# Minibinder design review: a Lar family restriction alleviation protein

The target was a Lar family restriction alleviation protein from a Gammaproteobacteria bacterium.

Target sequence: MSASHPHLEPCPFCGQPLTVSQRKFNPHARCQTKNCKGAQLPLLNLDIPEDIDRWNTRNGVLVVKPEASPE

Starting binder sequence: SEFLDPSGSAEALTKRVKLLLRAVNRAHNYREAVNAVRRVKRETKNKKFRRLLRKILRKVKEVAKESGTQEAVANVISDVAEEEL

Modelled complex:
């Protein structure tokens, strides 16, 4: 059975997907790319929606806002 | 502060562990992570939680001997909590 996790933008430094760790008390994600600056970032809390939103909007440099966005 | 609450129930301990892990997750390296654990240990009056934190600190010292990171500290906390709670 695959445990789902929310959408996570890739590491803004290397572009690789984050490695997810589904610990009982500490579901988290991080960049594990060897020698990547992203691997030096704090762990991303997956049980705090606000932290996920901050990651996806501030560290998602590879996600371009579409011009079709109403904003 | 919840760290000052003497309650020893499993629910109260789980909440304290989760708050500790959130602080450790925000650390940038091993030293910051361990300092967060030490600060929480210094501030808490809960005897069961203090005992848990002593075990955690003992185990993280072993991690430092080989390769210490903030995630290694978080994993020790998780391992101890999953074993004890």
């Amino acid at each position: 059975m695959s445990a789902s996790h929310p959408h996570l933008e890739p590491c803004p430094f290397c572009g690789q997907p984050l490695t997810v760790s589904q610990r009982k008390f500490n579901p988290h994600a991080r960049c594990q790319t060897k020698n990547c600056k992203g691997a030096q970032l704090p762990l991303l809390n997956l049980d705090i929606p606000e932290d996920i939103d901050r990651w996806n909007t501030r560290n998602g440099v590879l996600v371009v806002k579409p011009e079709a966005s109403p904003e | 502060s919840e760290f000052l609450d003497p309650s020893g129930s499993a629910e109260a301990l789980t909440k304290r562990v989760k708050l500790l892990l959130r602080a450790v997750n925000r650390a940038h390296n091993y030293r910051e992570a361990v300092n967060a654990v030490r600060r929480v240990k210094r501030e808490t009056k809960n005897k069961k939680f203090r005992r848990l934190l002593r075990k955690i600190l003992r185990k993280v010292k072993e991690v430092a001997k080989e390769s210490g990171t903030q995630e290694a500290v978080a994993n020790v906390i998780s391992d101890v909590a999953e074993e004890e709670l």

Every structure and every effect on binding reported here came from computation, and none was measured in an experiment.

## Candidate 1

The binder mutations L21M, R26V and E71D were predicted to diminish binding greatly. M21 lost the leucine's packing against target F25, and V26 gave up a salt bridge to target D51. The shorter D71 still paired with target R30 but no longer hydrogen-bonded to target H28. Any of these losses could have mattered, and the starting design remained the parent.

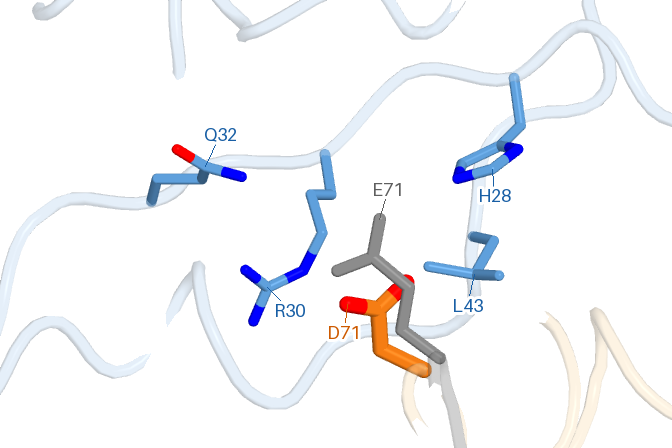
Binder E71D beside target H28, R30, Q32 and L43, with the old side chain gray, the new one orange and target residues blue. Throughout, dashed lines are the polar contacts of just the one model drawn; only those that persist from model to model count as bonds in the text.

## Candidate 2

With K18F, N25Q and L85F, the modelled interface deteriorated sharply, and the set was dropped. No reliable pose emerged. In the parent, binder N25 hydrogen-bonded to target N26 and N45 and paired backbone to backbone with target L43. A longer amide may have fitted poorly there, although both new phenylalanines also replaced residues near target F25.

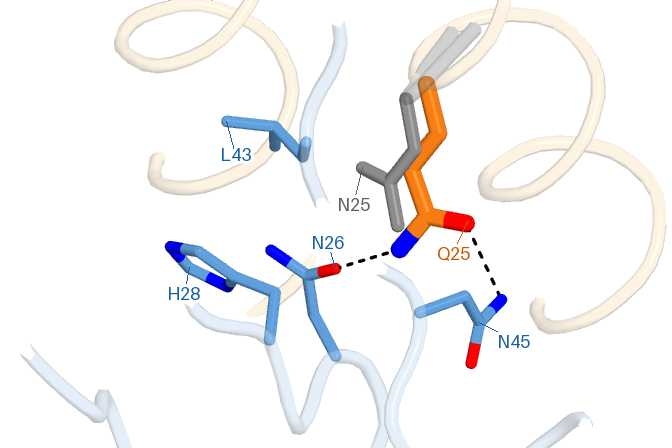
Binder N25Q with target N26, H28, L43 and N45.

## Candidate 3

L21R, E71R and D79E were predicted to be very harmful and were discarded. The binder could not be placed with confidence. One arginine replaced the leucine lying against target F25, and the other replaced the acid paired with target R30, so charge burial and repulsion were plausible causes. D79E lengthened a partner of target R23.

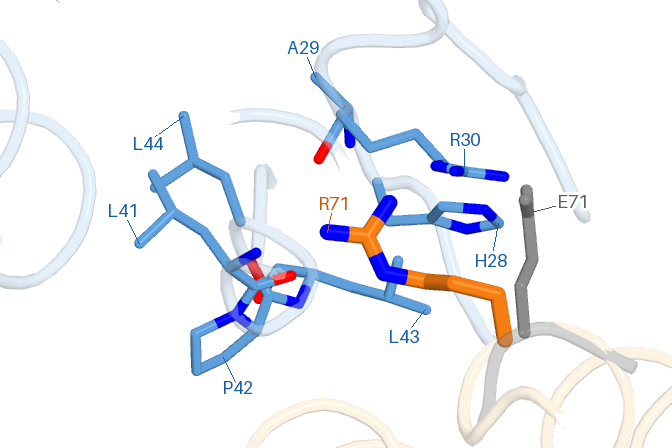
Binder E71R laid onto the parent's pose, with target residues including H28, R30 and L43.

## Candidate 4

R26L, A27Q and D79K were expected to reduce affinity substantially and were not kept. Binder L26 lost the salt bridge to target D51, and Q27 found no lasting partner. K79 only grazed target R23, as might be expected when a base replaces an acid beside arginine. Binder Q70 also lost its hydrogen bond to the backbone of target L41.

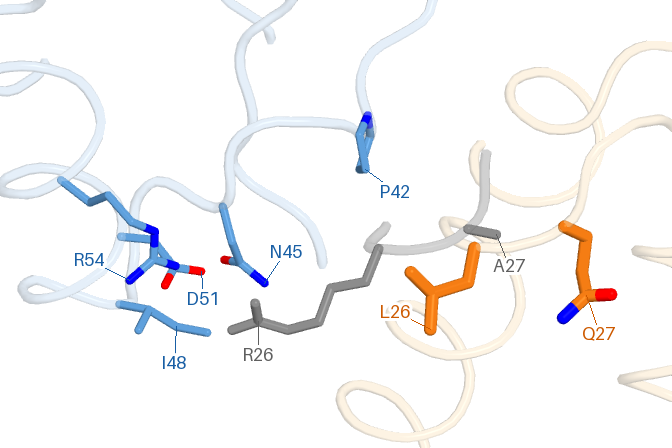
Binder R26L and A27Q with target P42, N45, I48, D51 and R54.

## Candidate 5

Predicted binding fell steeply with N25L, R26S and D79T, leaving the parent unchanged. The pose was too uncertain to read. Leucine could not supply the side-chain hydrogen bonds of binder N25, and the other mutations removed the charges that had paired with target D51 and R23.

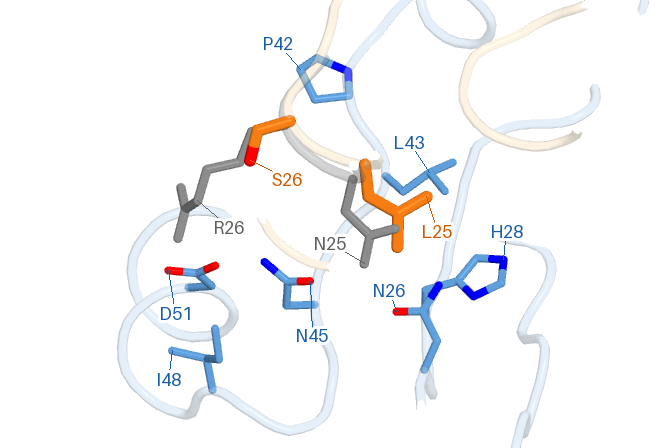
Binder N25L and R26S laid onto the parent's pose, with target residues including N26, L43, N45 and D51.

## Candidate 6

N25D, A81M and L85A were predicted to be strongly harmful and were rejected. No dependable pose was found. Aspartate preserved the shape of binder N25 but exchanged its amide donor for a charge. Binder A81 and L85 had both rested against target F25, so enlarging one and trimming the other may have spoiled that fit.

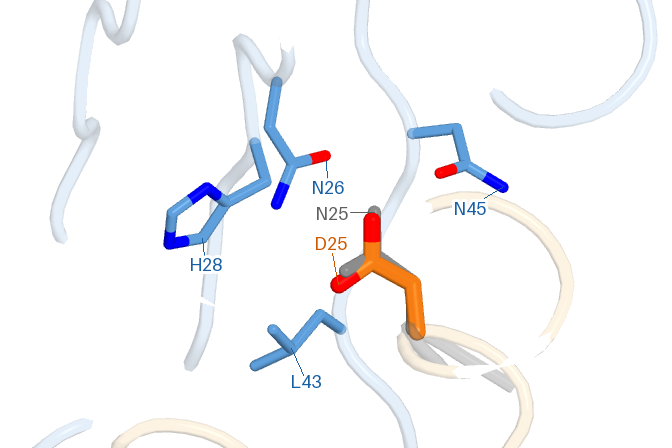
Binder N25D laid onto the parent's pose, with target N26, H28, L43 and N45.

## Candidate 7

L21F, E71R and E82M were expected to reduce affinity greatly and went no further. The binder's placement was unresolved. In the parent, E82 formed a salt bridge with target R23 and a hydrogen bond to the backbone of target K24, roles for which methionine is ill suited. Charge reversal at binder position 71 and extra bulk at 21 may also have contributed.

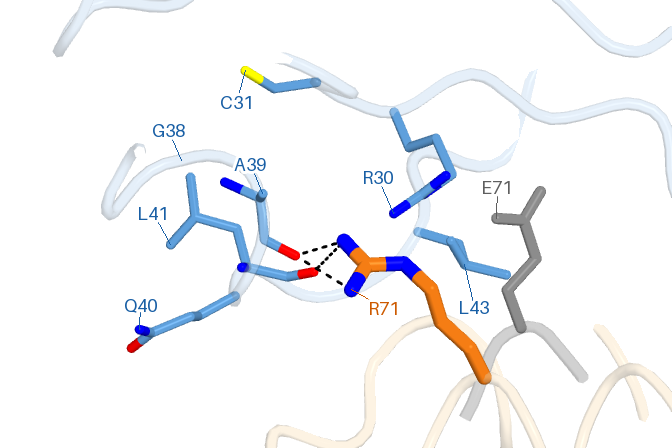
Binder E71R with target residues including R30, Q40, L41 and L43.

## Candidate 8

The modelled interface deteriorated with L21I, E71K and A81S, so the parent stood. Binder I21 and S81 both kept contact with target F25. K71, however, put a positive charge beside target R30 in place of a salt bridge and lost the hydrogen bond to target H28. That made it the likeliest cause, though it was not tested alone.

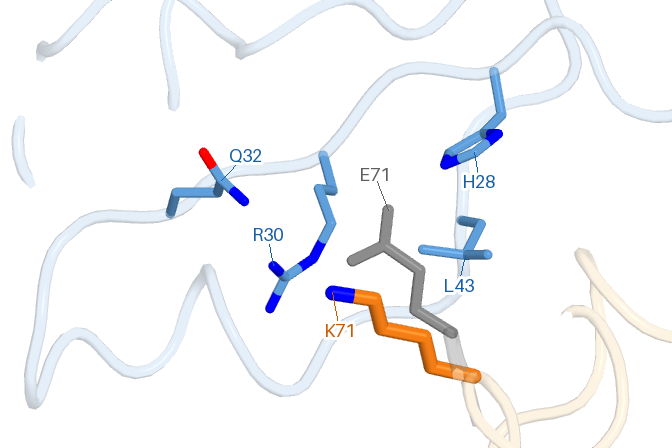
Binder E71K with target H28, R30, Q32 and L43.

## Candidate 9

L21V, A81V and L85I were predicted to diminish binding and were set aside. Binder V81 and I85 still met target F25, but the shorter V21 retained only target N26. Binder Q70 and E71 also lost their hydrogen bonds to the target, suggesting that reshaping the residues around F25 disturbed how the binder sat.

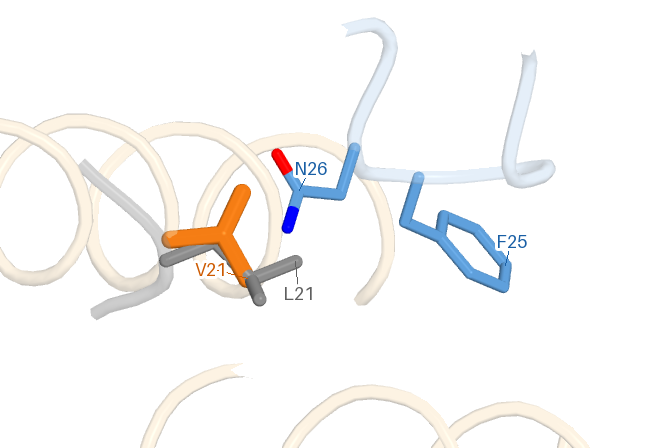
Binder L21V with target F25 and N26.

## Candidate 10

G8E, R16L and A27M were expected to enhance affinity, and this candidate became the parent. Binder positions 8 and 16 had no persistent target contact before or after, and M27 only brushed target P42, as alanine had. Binder R22 and N25 gained packing against target N45. The benefit may have been indirect, since the mutated residues' own contacts did not explain it.

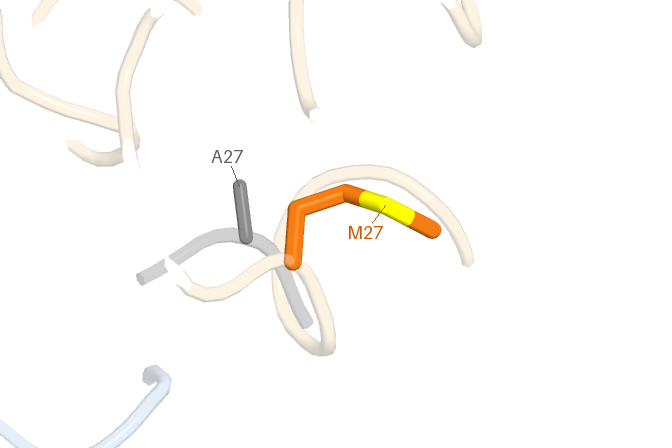
Binder A27M, with no target residue close enough to be drawn.

## Candidate 11

R22K, E71K and E82Q were predicted to be very harmful and were not adopted. Binder K22 preserved most of what arginine did in this parent, including a salt bridge to target D47. K71 faced the like charge of target R30, while Q82 lost both the salt bridge to target R23 and packing on target K24. Losing the acids seemed the more probable explanation.

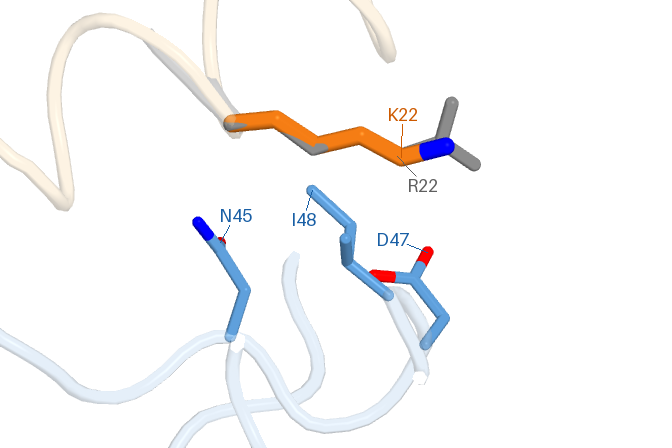
Binder R22K with target N45, D47 and I48.

## Candidate 12

K41L, A64G and G68D were predicted to boost binding and were carried forward. These sites, in binder helix 2, helix 3 and a loop, made no steady contact with the target in either form. Binder Q70 gained packing on target L43, while binder V17, K18 and R22 lost some packing. These mixed changes offered no clear reason for the gain.

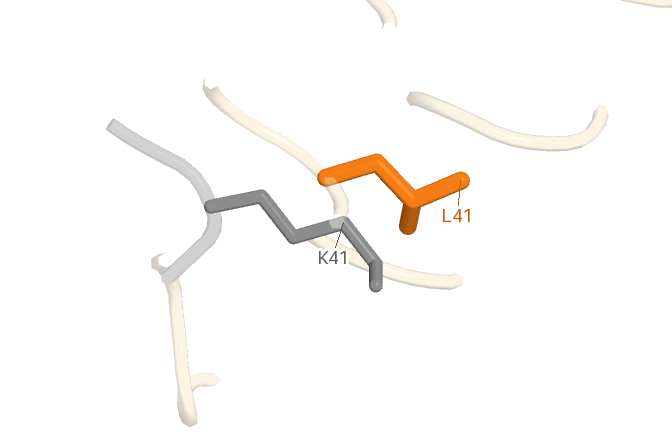
Binder K41L, with no target residue near enough to be shown.

## Candidate 13

With M27A, K61E, D68P and S78D, the modelled interface deteriorated severely, and the parent was retained. Binder S78 had only skimmed the target, whereas D78 formed a salt bridge to target R23 and hydrogen bonds to the backbone of target K24 and F25. However, binder E82 lost its own bond to that K24 backbone, and binder T14 left target F25. D78 may have competed with E82, or the other mutations may have strained the binder. The added contacts did not deliver a better prediction.

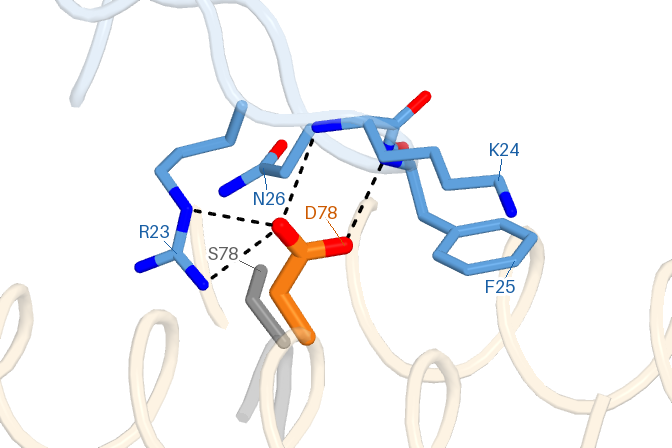
Binder S78D with target R23, K24, F25 and N26.

## Candidate 14

With R22K, V40A, T44S and K47R, the modelled interface improved, giving a new parent. Binder R22 had rested only on target I48 in the preceding parent. K22 kept that contact and added packing on target N45 and a salt bridge to target D47. The other mutated sites had no stable target contacts. Lysine offered the most visible explanation, but its contribution was not isolated.

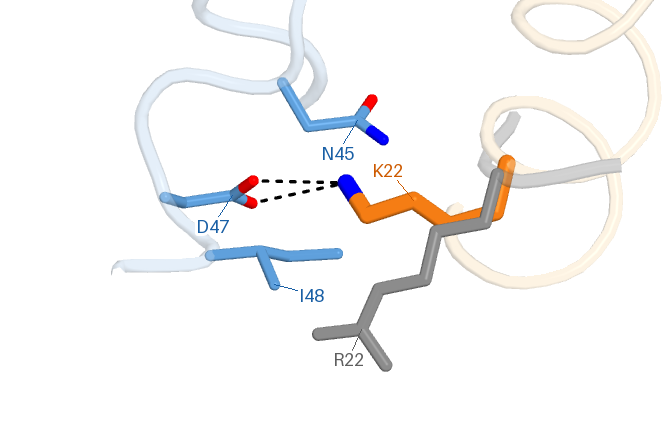
Binder R22K beside target N45, D47 and I48.

## Candidate 15

E8G, L21M and K22Y were expected to reduce affinity and were dropped. Binder Y22 replaced the salt bridge to target D47 with a hydrogen bond and packing, while M21 maintained contact with target F25 and N26. Binder K18 picked up a salt bridge to D47 without rescuing the result. The lost charge at position 22 may have mattered, as may the reversion at the non-contacting position 8.

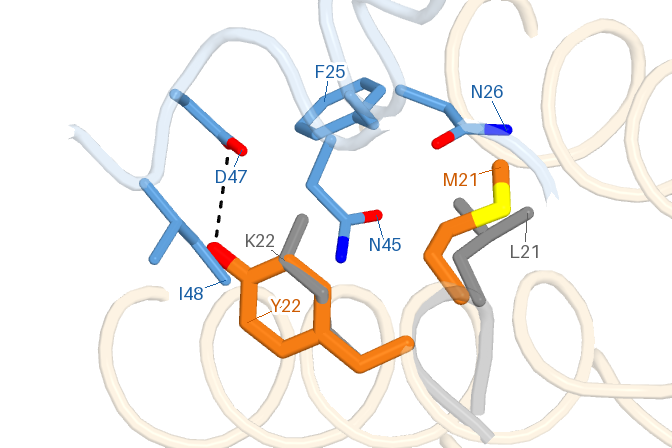
Binder K22Y and L21M with target F25, N26, N45, D47 and I48.

## Candidate 16

T14I, R26W, E71V and N75Q were predicted to diminish binding sharply and were discarded. The model gave no trustworthy pose. Valine could not reproduce the polar bonds of binder E71 to target H28 and R30. Binder T14 had lain against target F25, whereas R26 and N75 made only glancing contacts in this parent.

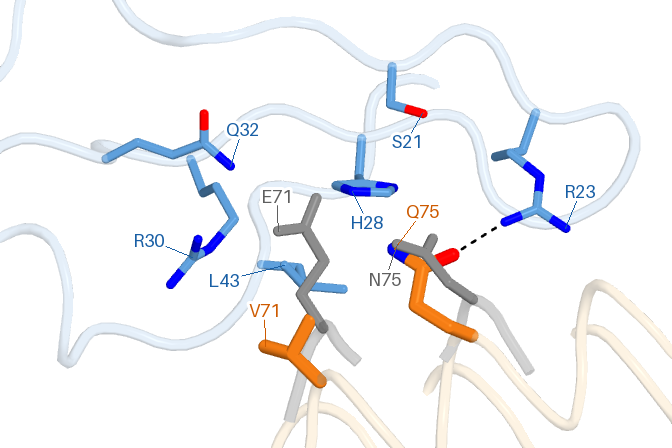
Binder E71V and N75Q with target residues including R23, H28, R30 and L43.

## Candidate 17

K22V, N25S, M27V and E82T brought a large drop in expected affinity and were not kept. Binder V22 retained target I48 but lost D47 and N45, and S25 lost the asparagine's hydrogen bonds. T82 no longer bonded to target R23 or K24, while V27 remained marginal at target P42. The shorter side chains apparently could not sustain the polar contacts.

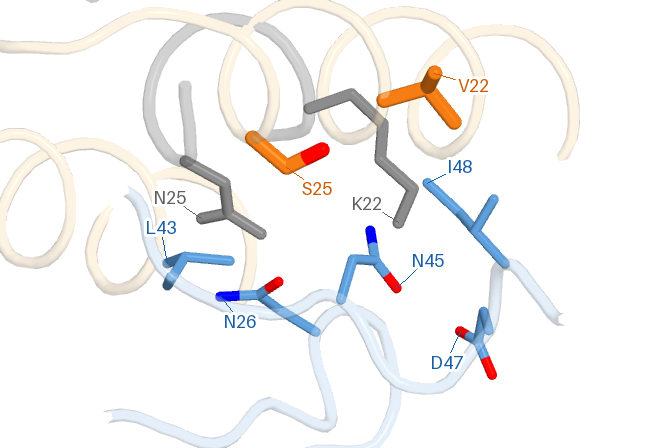
Binder N25S and K22V with target N26, L43, N45, D47 and I48.

## Candidate 18

L21M, H28Y, D79E and E82Y were predicted to be highly harmful, so the parent stayed. No convincing pose was obtained. E82Y removed one acidic partner of target R23, and D79E lengthened the other. The remaining mutations altered binder residues that had packed against target F25 and P42, leaving the cause unsettled.

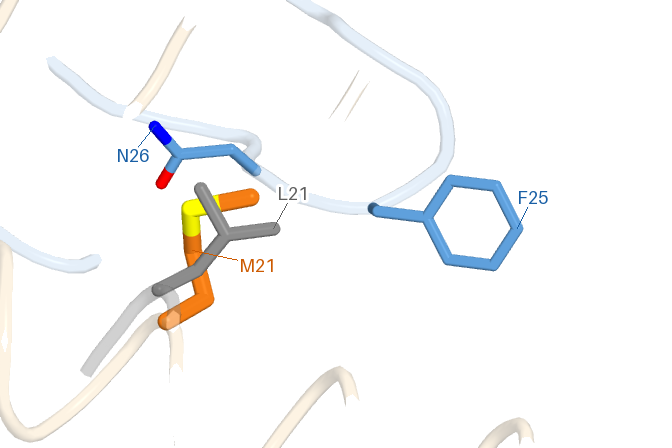
Binder L21M with target F25 and N26.

## Candidate 19

N25L, E71H and E82Q were expected to reduce affinity greatly and were rejected. The binding pose was again uncertain. The mutations removed the amide that bonded to target N26 and N45, along with acids paired with target R30 and R23, which probably weakened several anchors at once.

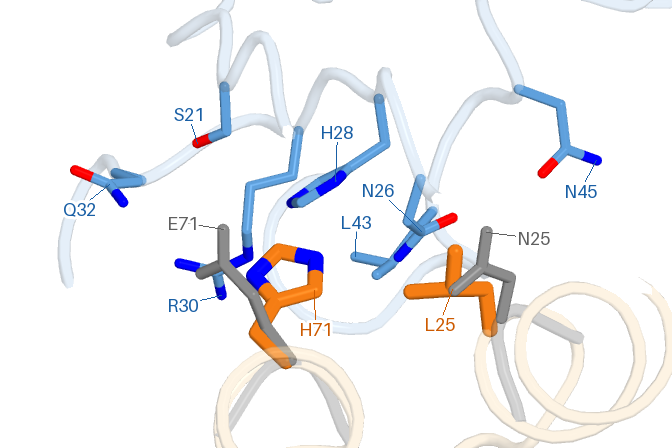
Binder E71H and N25L laid onto the parent's pose, with target residues including N26, H28, R30 and N45.

## The best design and what the predictions favored

Candidate 14 was the best overall, with a confidently modelled interface and far better predicted binding than the start. It carried G8E, R16L, R22K, A27M, V40A, K41L, T44S, K47R, A64G and G68D.

Final binder sequence: SEFLDPSESAEALTKLVKLLLKAVNRMHNYREAVNAVRRALRESKNRKFRRLLRKILRKVKEVGKESDTQEAVANVISDVAEEEL

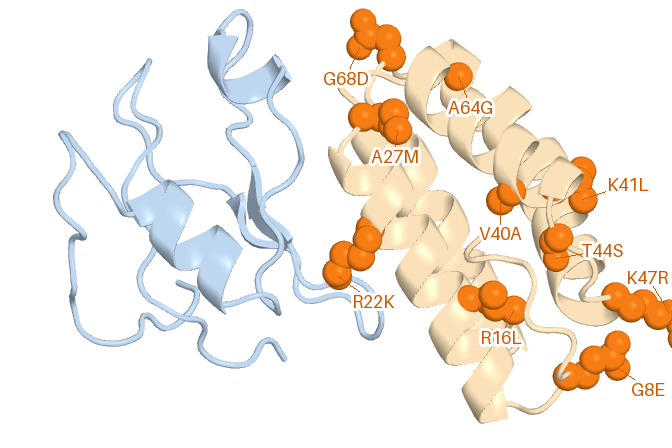
The whole final complex, with the target pale blue, the binder pale orange and side chains that differ from the start as orange spheres.

Of the retained mutations, only R22K made steady target contact, so the predictions favored preserving the central interface while varying its surroundings. Mutations always came in groups, which made each positional preference an inference.

On binder helix 1, the predictions favored asparagine at 25 for hydrogen bonds to target N26 and N45, and lysine at 22 beside target D47 and I48. On helix 4, they favored E71 against target H28 and R30, with D79 and E82 pairing with target R23. Target F25 was best accommodated by binder T14, L21, A81, E82 and L85. Binder H28 on target P42 and binder Q70 on target L41 and L43 added support.

The predictions argued against replacing binder N25, putting positive charge at 71 or 79, neutralizing or resizing the helix 4 acids, and reshaping the side chains around target F25. Even conservative mutations at those positions appeared only in candidates with poorer predicted binding.